# Sequence changes in a minibinder designed against FliS

The target was the bacterial flagellar secretion chaperone FliS.

Target sequence: MGYQGMAGQYKRMNIETAGRVDLILMCYEKSIEMLRHAKLCLEGKEYEKKAAKMQKAIEIIHHLKGCLNFEQGGQIARNLDAIYSYAVRRLLEGDVKKDLAAFDEVIRILSELKEAWDGVARSEAKETATLGGEARRSTNLQQIAA

Starting binder sequence: MPSVAERRRASGSPTAIDRALEPAGEPMTRREFLRALRSSPASRQFSTEEILALARAVKRGEV

Backbone model:
Amino acid sequence: MGYQGMAGQYKRMNIETAGRVDLILMCYEKSIEMLRHAKLCLEGKEYEKKAAKMQKAIEIIHHLKGCLNFEQGGQIARNLDAIYSYAVRRLLEGDVKKDLAAFDEVIRILSELKEAWDGVARSEAKETATLGGEARRSTNLQQIAA
Amino acid sequence: MPSVAERRRASGSPTAIDRALEPAGEPMTRREFLRALRSSPASRQFSTEEILALARAVKRGEV
């Protein structure tokens, strides 16, 4: 489970050519990273660094919420909206109390969402990579993509 | 058949996602929602141009 596995590949991603799912997953990964760093900073009593990391995470979550497409996403988008609102509220309330559990809770939420789409993104990337990077095994992907 | 609220109470302690969904009055449990999420493309949930702009800002460290 090192950074060089599936999670780490998003740091090397070319934003201009990446699929939309991969962009969303990169945003989740960055937010989770910032929250993990904020938790470590809080444990080390580095309050200014903690605040900076937490604020970046909150900004990403806020922007994800603002990017939701309710017309096409329907109930799932509404659920994501509620989850993002809860996550931000939980972090802000926990911050007042220096509550480490708030970071753990929101990290768990974002991780579960990321994992739900990570399997889909991995399958789509594997199909794309097989067409482009593993041409000798591309026939199965063309049958599926039609 | 028990209501969603009854199913959540009967399953013991609610998860963070259950708590996040409860105030919104959503009809889904966590398991139902995550199943629906896996079967729906992530790109359908988000505006393409706005996600690209956010991703650029994230990569540059601006957010």

All structures and all effects of mutation were inferred from computational predictions rather than measured.

## Step 1: Ser47→Ile, Ala55→Thr and Arg56→Ser

When Ser47→Ile, Ala55→Thr and Arg56→Ser were made in the binder, predicted binding fell sharply. In the parent sequence, loop residue Ser47 shared a backbone hydrogen bond with FliS Cys67. In binder helix 4, Ala55 lay against FliS Ile15 and Leu23, and Arg56 formed a salt bridge with FliS Glu16. The variant could not be placed reliably on the target and was discarded. Threonine may have crowded a site suited to alanine, but no mutation could be blamed individually.

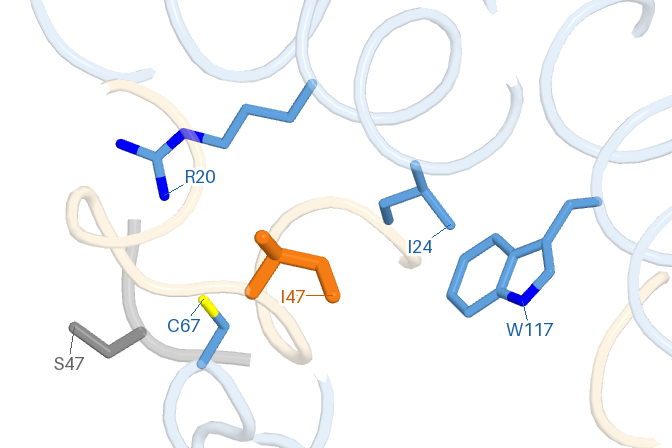
Ser47→Ile is shown with the old side chain in gray, the new one in orange, and FliS Arg20, Ile24, Cys67 and Trp117 in blue. Throughout, dashed lines are the polar contacts of just the one model drawn; the text follows the consensus of the predictions, so the two can differ.

## Step 2: Arg56→Asn, Lys59→Leu and Gly61→Asp

Once Arg56→Asn, Lys59→Leu and Gly61→Asp were introduced, the design became a weaker binder in the prediction and was set aside. Binder Lys59 had rested on FliS Ile15 and hydrogen-bonded to the target backbone at Lys11 and Met13, while the backbone of loop residue Gly61 bonded to FliS Lys56. The new contacts were uncertain, although leucine could not have supplied lysine's side-chain hydrogen bonds, nor asparagine the salt bridge at position 56.

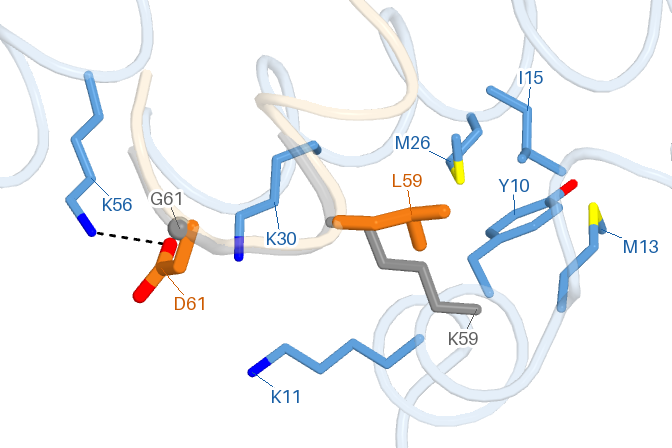
Lys59→Leu and Gly61→Asp are shown with FliS Lys11, Met13, Ile15 and Lys56.

## Step 3: Ala16→His and Ser43→Tyr

The variant with Ala16→His and Ser43→Tyr was predicted to bind on par with the parent sequence, which was retained. In binder helix 2, histidine kept alanine's contact with FliS Ile109 but lost that with Glu105. The loop tyrosine touched FliS Arg20, as serine had, and also reached Val21, while binder Leu37 gained contact with FliS Leu80. Both mutated sites apparently had room for a ring, without net benefit.

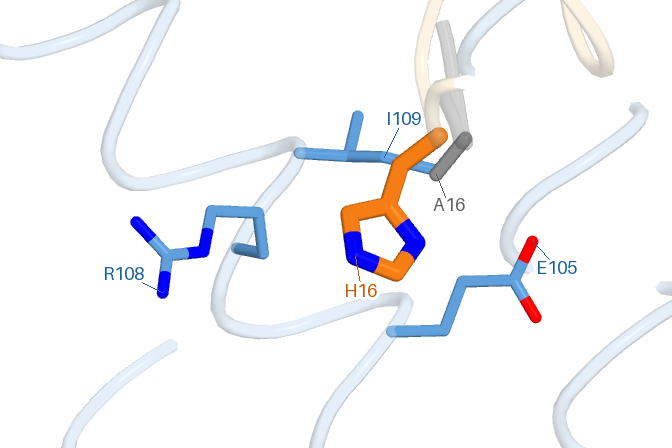
Ala16→His is shown with FliS Glu105, Arg108 and Ile109.

## Step 4: Ala20→Ile, Phe33→Pro and Arg56→Lys

Together, Ala20→Ile, Phe33→Pro and Arg56→Lys seemed to hurt predicted binding severely and were rejected. Phe33, in binder helix 3, had nestled among FliS Ile76, Asn79, Leu80, Ile83 and Leu113, and Ala20, in helix 2, had faced FliS Ile83 and Tyr86. No dependable complex emerged. Proline was a plausible cause, since it removed the aromatic ring and tends to break helices, whereas lysine preserved the charge at position 56.

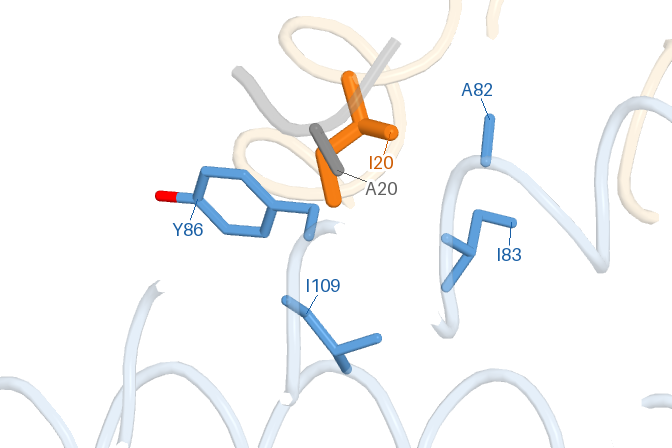
Ala20→Ile is shown with FliS Ala82, Ile83, Tyr86 and Ile109.

## Step 5: Ile51→Met and Arg56→Trp

With Ile51→Met and Arg56→Trp in helix 4, the binder was expected to hold the target as before, and the parent sequence stood. Methionine kept isoleucine's contacts with FliS Ile24 and Cys67 and added Leu23 and Cys27. Tryptophan exchanged the salt bridge to FliS Glu16 for packing against Ile15. That bridge therefore appeared dispensable, at least where added nonpolar contact could compensate.

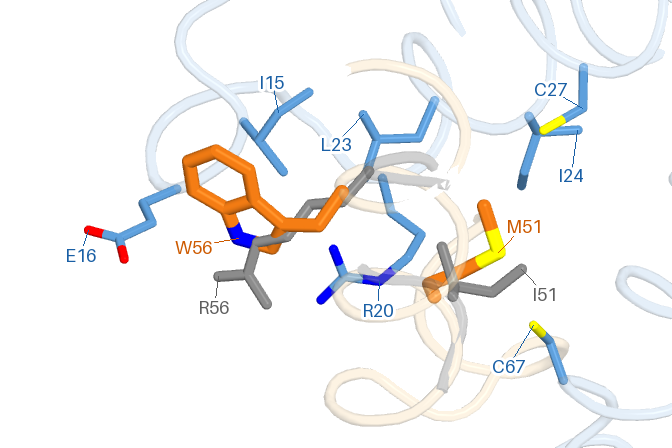
Ile51→Met and Arg56→Trp are shown with FliS Ile15, Glu16, Leu23, Ile24, Cys27 and Cys67.

## Step 6: Arg30→Asn and Gln45→Ile

When Arg30→Asn and Gln45→Ile were made, computed binding stayed about level, and neither was kept. Asparagine in helix 3 lost arginine's salt bridge to FliS Glu112. In the loop, isoleucine preserved the backbone hydrogen bond with FliS Asn69 and the packing against Ile76 and Trp117, but gave up Gly73, Leu80 and the bond to the Ala77 backbone. Binder Ala42 also left FliS Val21. These losses did not explain the unchanged outcome.

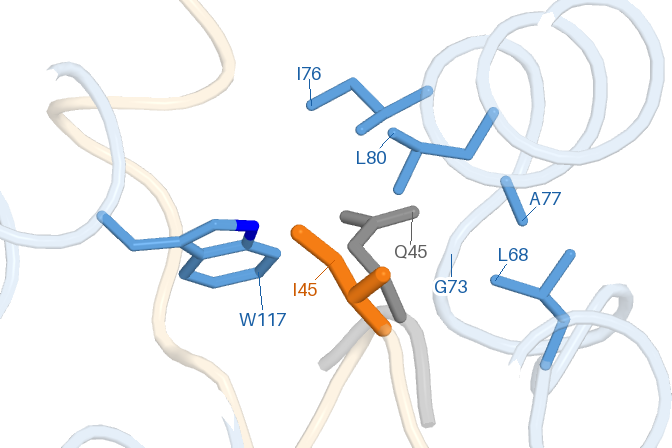
Gln45→Ile is shown with FliS Gly73, Ile76, Ala77, Leu80 and Trp117.

## Step 7: Arg19→Phe, Arg38→Asn and Gly61→Trp

Introducing Arg19→Phe, Arg38→Asn and Gly61→Trp gave a weaker predicted binder, which was dropped. In helix 2, Arg19 had hydrogen-bonded to FliS Tyr86 and paired with Glu105, interactions unavailable to phenylalanine. Arg38 in helix 3 had leaned on FliS Ala116, and the loop bonding to FliS Lys56 may have relied on the flexibility of binder Gly61. Without a trustworthy model of the variant complex, these explanations remained tentative.

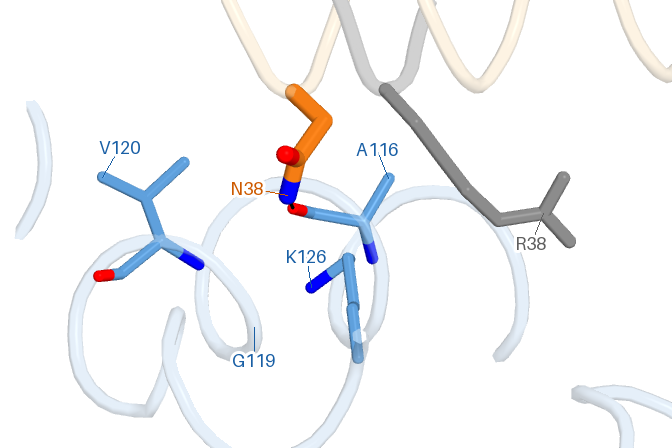
Arg38→Asn is shown with FliS Ala116, Gly119, Val120 and Lys126.

## Step 8: Phe33→Met, Leu37→Val and Phe46→Tyr

The variant with Phe33→Met, Leu37→Val and Phe46→Tyr was expected to bind far more weakly than the parent sequence and was abandoned. Binder Phe46 had projected from its loop among FliS Ile24, Leu64, Cys67, Leu68, Leu80, Tyr84 and Trp117. Leu37, a helical turn from Phe33, had met FliS Leu113, Ala116 and Trp117. The variant's placement was unresolved, but the cost of such conservative mutations suggested that at least one of these hydrophobic sites required a close fit.

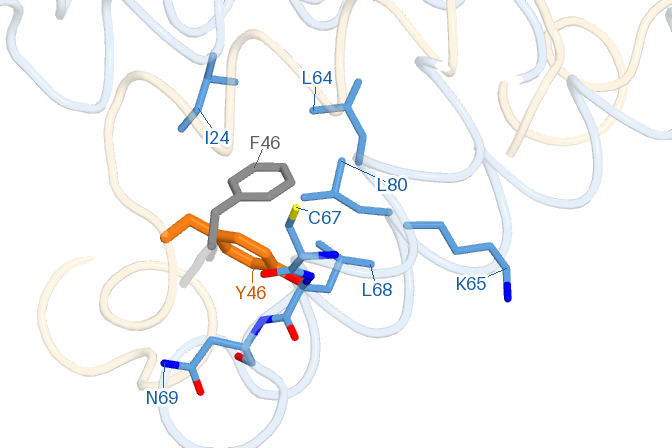
Phe46→Tyr is shown laid onto the parent pose, with FliS Ile24, Leu64, Cys67, Leu68 and Leu80.

## Step 9: Leu34→Ala and Leu37→His

Leu34→Ala and Leu37→His appeared to damage modelled binding greatly and were not retained. In helix 3, Leu34 had only grazed FliS Glu112, Leu113 and Ala116, whereas Leu37 had both packed against the target and made a backbone hydrogen bond to FliS Trp117. No reliable arrangement was found. Histidine may have been too polar for this surface, or alanine may have weakened the binder's own fold.

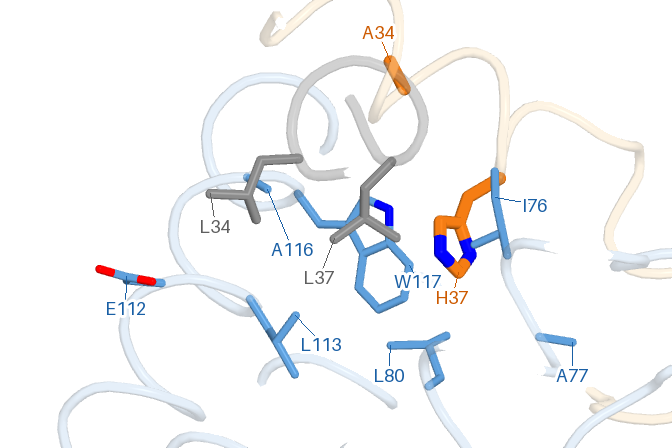
Leu34→Ala and Leu37→His are shown laid onto the parent pose, with FliS Glu112, Leu113, Ala116 and Trp117.

## Step 10: Ala16→Ser, Thr48→Ala and Glu50→Gln

With Ala16→Ser, Thr48→Ala and Glu50→Gln in place, the binder was predicted to hold FliS more tightly, and this variant became the parent sequence. Serine kept alanine's packing against FliS Glu105 and Ile109 and added a hydrogen bond to Glu105. In helix 4, Gln50 stayed against FliS Cys67 and gained a bond to the Gly66 backbone, plausibly because an amide can donate hydrogen bonds where a carboxylate cannot.

Ala48 lost threonine's hydrogen bond to FliS Arg20 and scarcely reached that residue, which now bonded to the binder backbone at Ser43 and Phe46. Contact with FliS Ile15 passed from binder Ala55 to Arg56. The new hydrogen bonds may have explained the gain, although the credit belonged to the mutations jointly.

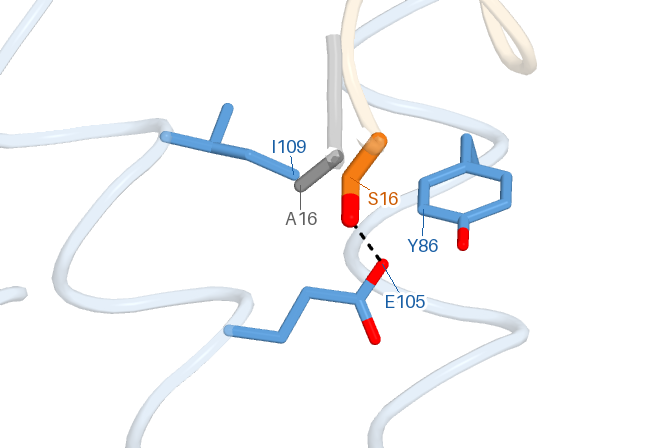
Ala16→Ser is shown with FliS Tyr86, Glu105 and Ile109.

## Step 11: Lys59→Phe and Glu62→Val

When Lys59→Phe and Glu62→Val were made, predicted binding dropped steeply, and the pair was discarded. Phenylalanine kept the contact with FliS Ile15 and reached Met26, but lost lysine's hydrogen bond to the Met13 backbone. Loop residue Glu62 had brushed FliS Lys56 and Glu59, whereas valine made no persistent contact, and binder Gly61 lost its bond to FliS Lys56. Extra nonpolar surface seemingly could not replace these polar interactions.

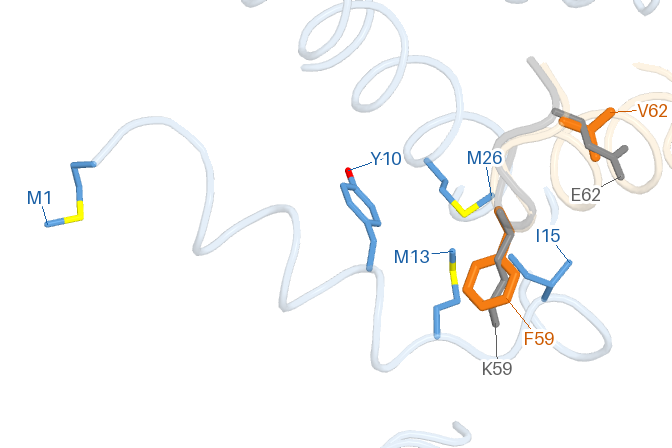
Lys59→Phe and Glu62→Val are shown with FliS Tyr10, Met13, Ile15 and Met26.

## Step 12: Pro23→Glu and Leu52→Ile

Once Pro23→Glu and Leu52→Ile were introduced, the design became a tighter binder in the prediction, and both were carried forward. Proline in helix 2 had made no lasting target contact, but glutamate lay against FliS Tyr86 and formed a salt bridge with Arg89. In helix 4, isoleucine kept leucine's contact with FliS Leu23 and lost Ile15. Binder Arg19 also gained packing against FliS Tyr86, and binder Met28 against FliS Gln75. The new charge pair and the removal of a helical proline offered likely explanations, though neither mutation was tested alone.

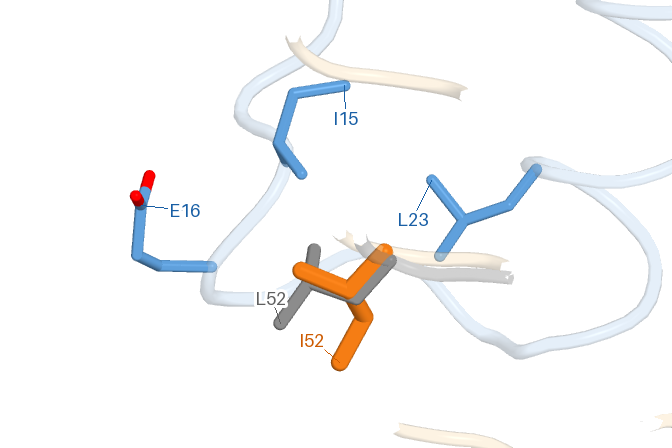
Leu52→Ile is shown with FliS Ile15, Glu16 and Leu23.

## Step 13: Arg44→Ser, Ala55→Phe and Lys59→Gln

The variant with Arg44→Ser, Ala55→Phe and Lys59→Gln was computed to bind more weakly than the parent sequence and was set aside. The loop serine preserved the backbone bond with FliS Gly73. Phenylalanine extended alanine's contact with FliS Leu23 to Met26 and Cys27, while glutamine lost lysine's hold on FliS Ile15. Elsewhere, binder Gln45 traded FliS Trp117 for Gly73, binder Ile51 gained FliS Cys67, and binder Ser43 and Ile52 lost packing against FliS Arg20 and Leu23, respectively. The large ring may have displaced its neighbours, or the loss of lysine may have mattered more.

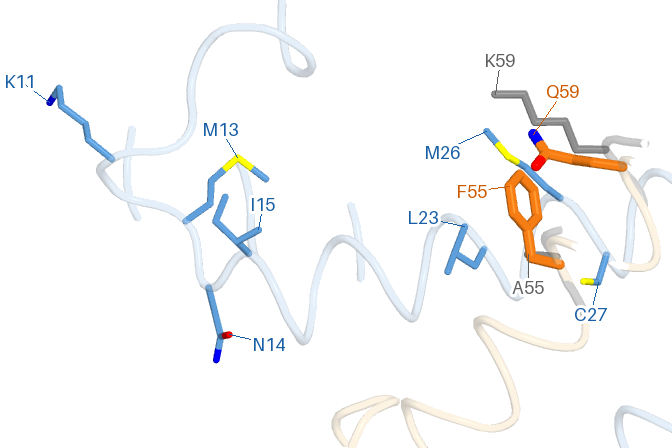
Ala55→Phe and Lys59→Gln are shown with FliS Ile15, Leu23, Met26 and Cys27.

## Step 14: Pro2→Ser, Arg30→Lys and Glu49→Pro

Pro2→Ser, Arg30→Lys and Glu49→Pro seemed not to matter for predicted binding and were not kept. Neither position 2, near the binder's amino terminus, nor position 49, in helix 4, engaged the target steadily before or after. Lysine maintained the salt bridge to FliS Glu112, as its charge would suggest, although binder Ile17 lost contact with that glutamate.

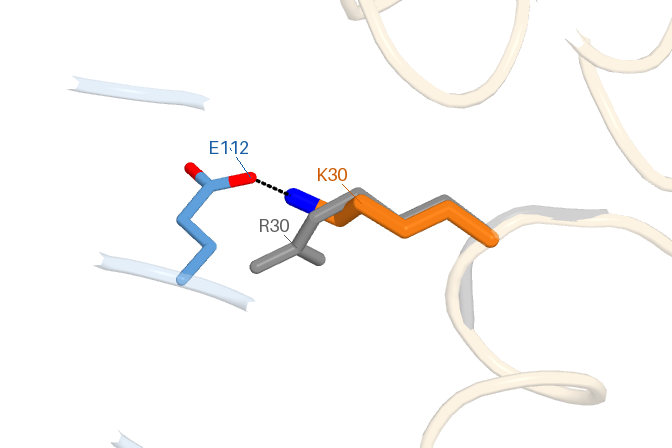
Arg30→Lys is shown with FliS Glu112.

## Step 15: Met28→Gln, Ile52→Val and Val63→Met

Carrying Met28→Gln, Ile52→Val and Val63→Met, the binder was expected to bind much as before, so the parent sequence remained. The loop glutamine stayed against FliS Gln75 and added a hydrogen bond to Asn79, while valine kept the contact with FliS Leu23. The terminal methionine reached FliS His63 as well as Ile60. The added contacts brought no evident gain, perhaps because ordering flexible side chains carries a cost.

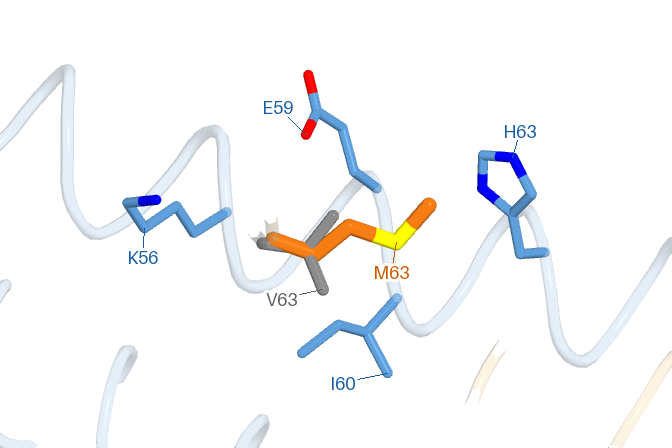
Val63→Met is shown with FliS Lys56, Glu59, Ile60 and His63.

## Step 16: Leu21→Lys and Phe33→Gln

When Leu21→Lys and Phe33→Gln were made, modelled binding declined drastically, and both were rejected. Leu21, in helix 2, had joined Phe33 in covering FliS Asn79 and Ile83. The variant had no well-defined position on the target. Placing charged and polar groups on this largely hydrophobic patch was probably unfavourable, consistent with the losses in the other steps that removed the Phe33 ring.

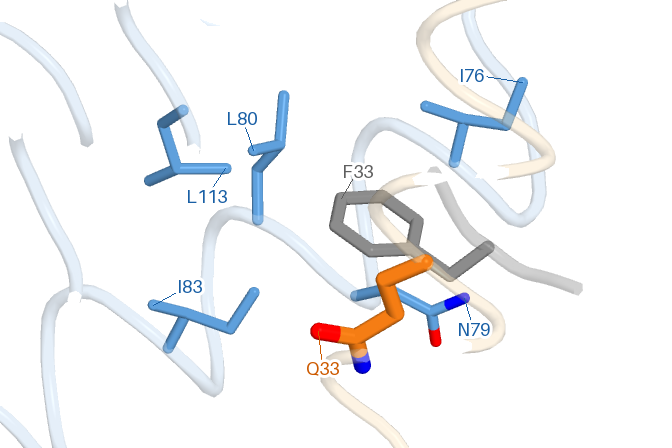
Phe33→Gln is shown with FliS Ile76, Asn79, Leu80, Ile83 and Leu113.

## Step 17: Ala5→Ser and Arg30→Lys

Once Ala5→Ser and Arg30→Lys were introduced, the binder was predicted to be neither tighter nor weaker, and the parent sequence was kept. Position 5, in helix 1, had no stable target contact with either side chain. Lysine again paired with FliS Glu112 while binder Ile17 withdrew from it, suggesting that either basic residue served at position 30.

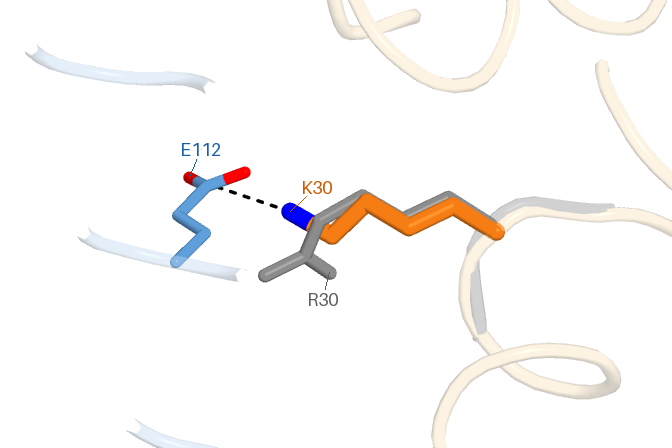
Arg30→Lys is shown beside Glu112 of FliS.

## Step 18: Leu37→Asp, Ala42→Val and Ile52→Tyr

The variant with Leu37→Asp, Ala42→Val and Ile52→Tyr was predicted to bind far more weakly than the parent sequence and was discarded. Binder Leu37 had rested on FliS Ala116 and Trp117, and binder Ile52 on FliS Leu23. Loop residue Ala42 had fitted against FliS Val21 and Trp117, with a backbone bond to Glu124. The new contacts could not be established. A carboxylate at position 37 probably suited the nonpolar surface poorly, although either enlarged side chain could also have clashed.

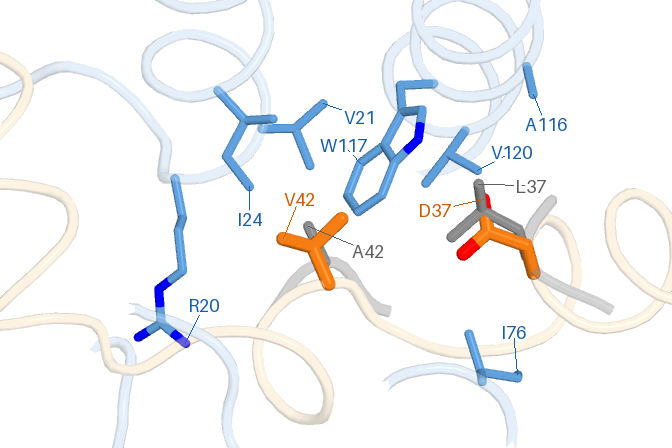
Leu37→Asp and Ala42→Val are shown with FliS Val21, Ile76, Ala116, Trp117 and Val120.

## The resulting design and the preferences of FliS

The best design was that of step 12, which combined Ala16→Ser, Pro23→Glu, Thr48→Ala, Glu50→Gln and Leu52→Ile. Its interface was modelled with confidence, and its predicted binding was far better than that of the starting design.

Final binder sequence: MPSVAERRRASGSPTSIDRALEEAGEPMTRREFLRALRSSPASRQFSAEQIIALARAVKRGEV

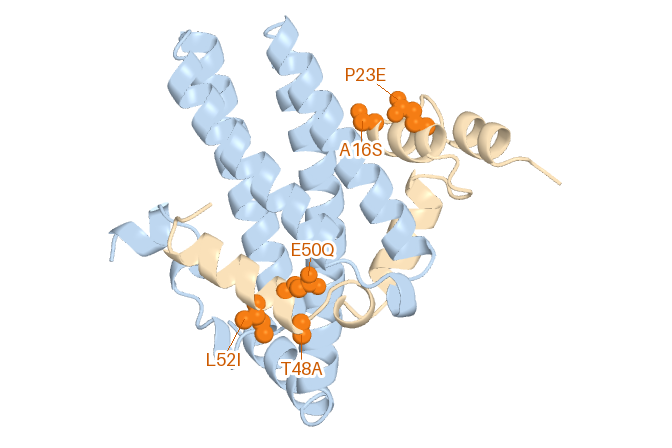
The final complex is shown with FliS in pale blue, the binder in pale orange, and the side chains that differ from the start as orange spheres.

The predictions favoured an interface carried by hydrophobic side chains: binder Leu21 and Phe33 around FliS Ile83, binder Leu37 against FliS Ala116 and Trp117, and binder Phe46 among FliS Ile24, Leu64 and Leu68. Aliphatic residues at binder positions 51, 52, 54 and 58 extended this surface along helix 4, with some latitude at 51 and 52.

Around that core, the favoured designs added polar partners: serine at binder position 16 for FliS Glu105, glutamate at 23 for FliS Arg89, and glutamine at 50 for the FliS Gly66 backbone, accompanied by alanine at 48. The salt bridges from binder positions 30 and 56 appeared less important.

The predictions disfavoured variants that replaced binder Phe33 or Leu37, altered Leu21 or Phe46, enlarged Ala20, Ala42 or Ala55, or gave up Lys59 or Gly61. Because mutations always came in groups, each of these preferences remained an inference. Taken together, they favoured preserving the close nonpolar fit and adding complementary polar groups at its edges.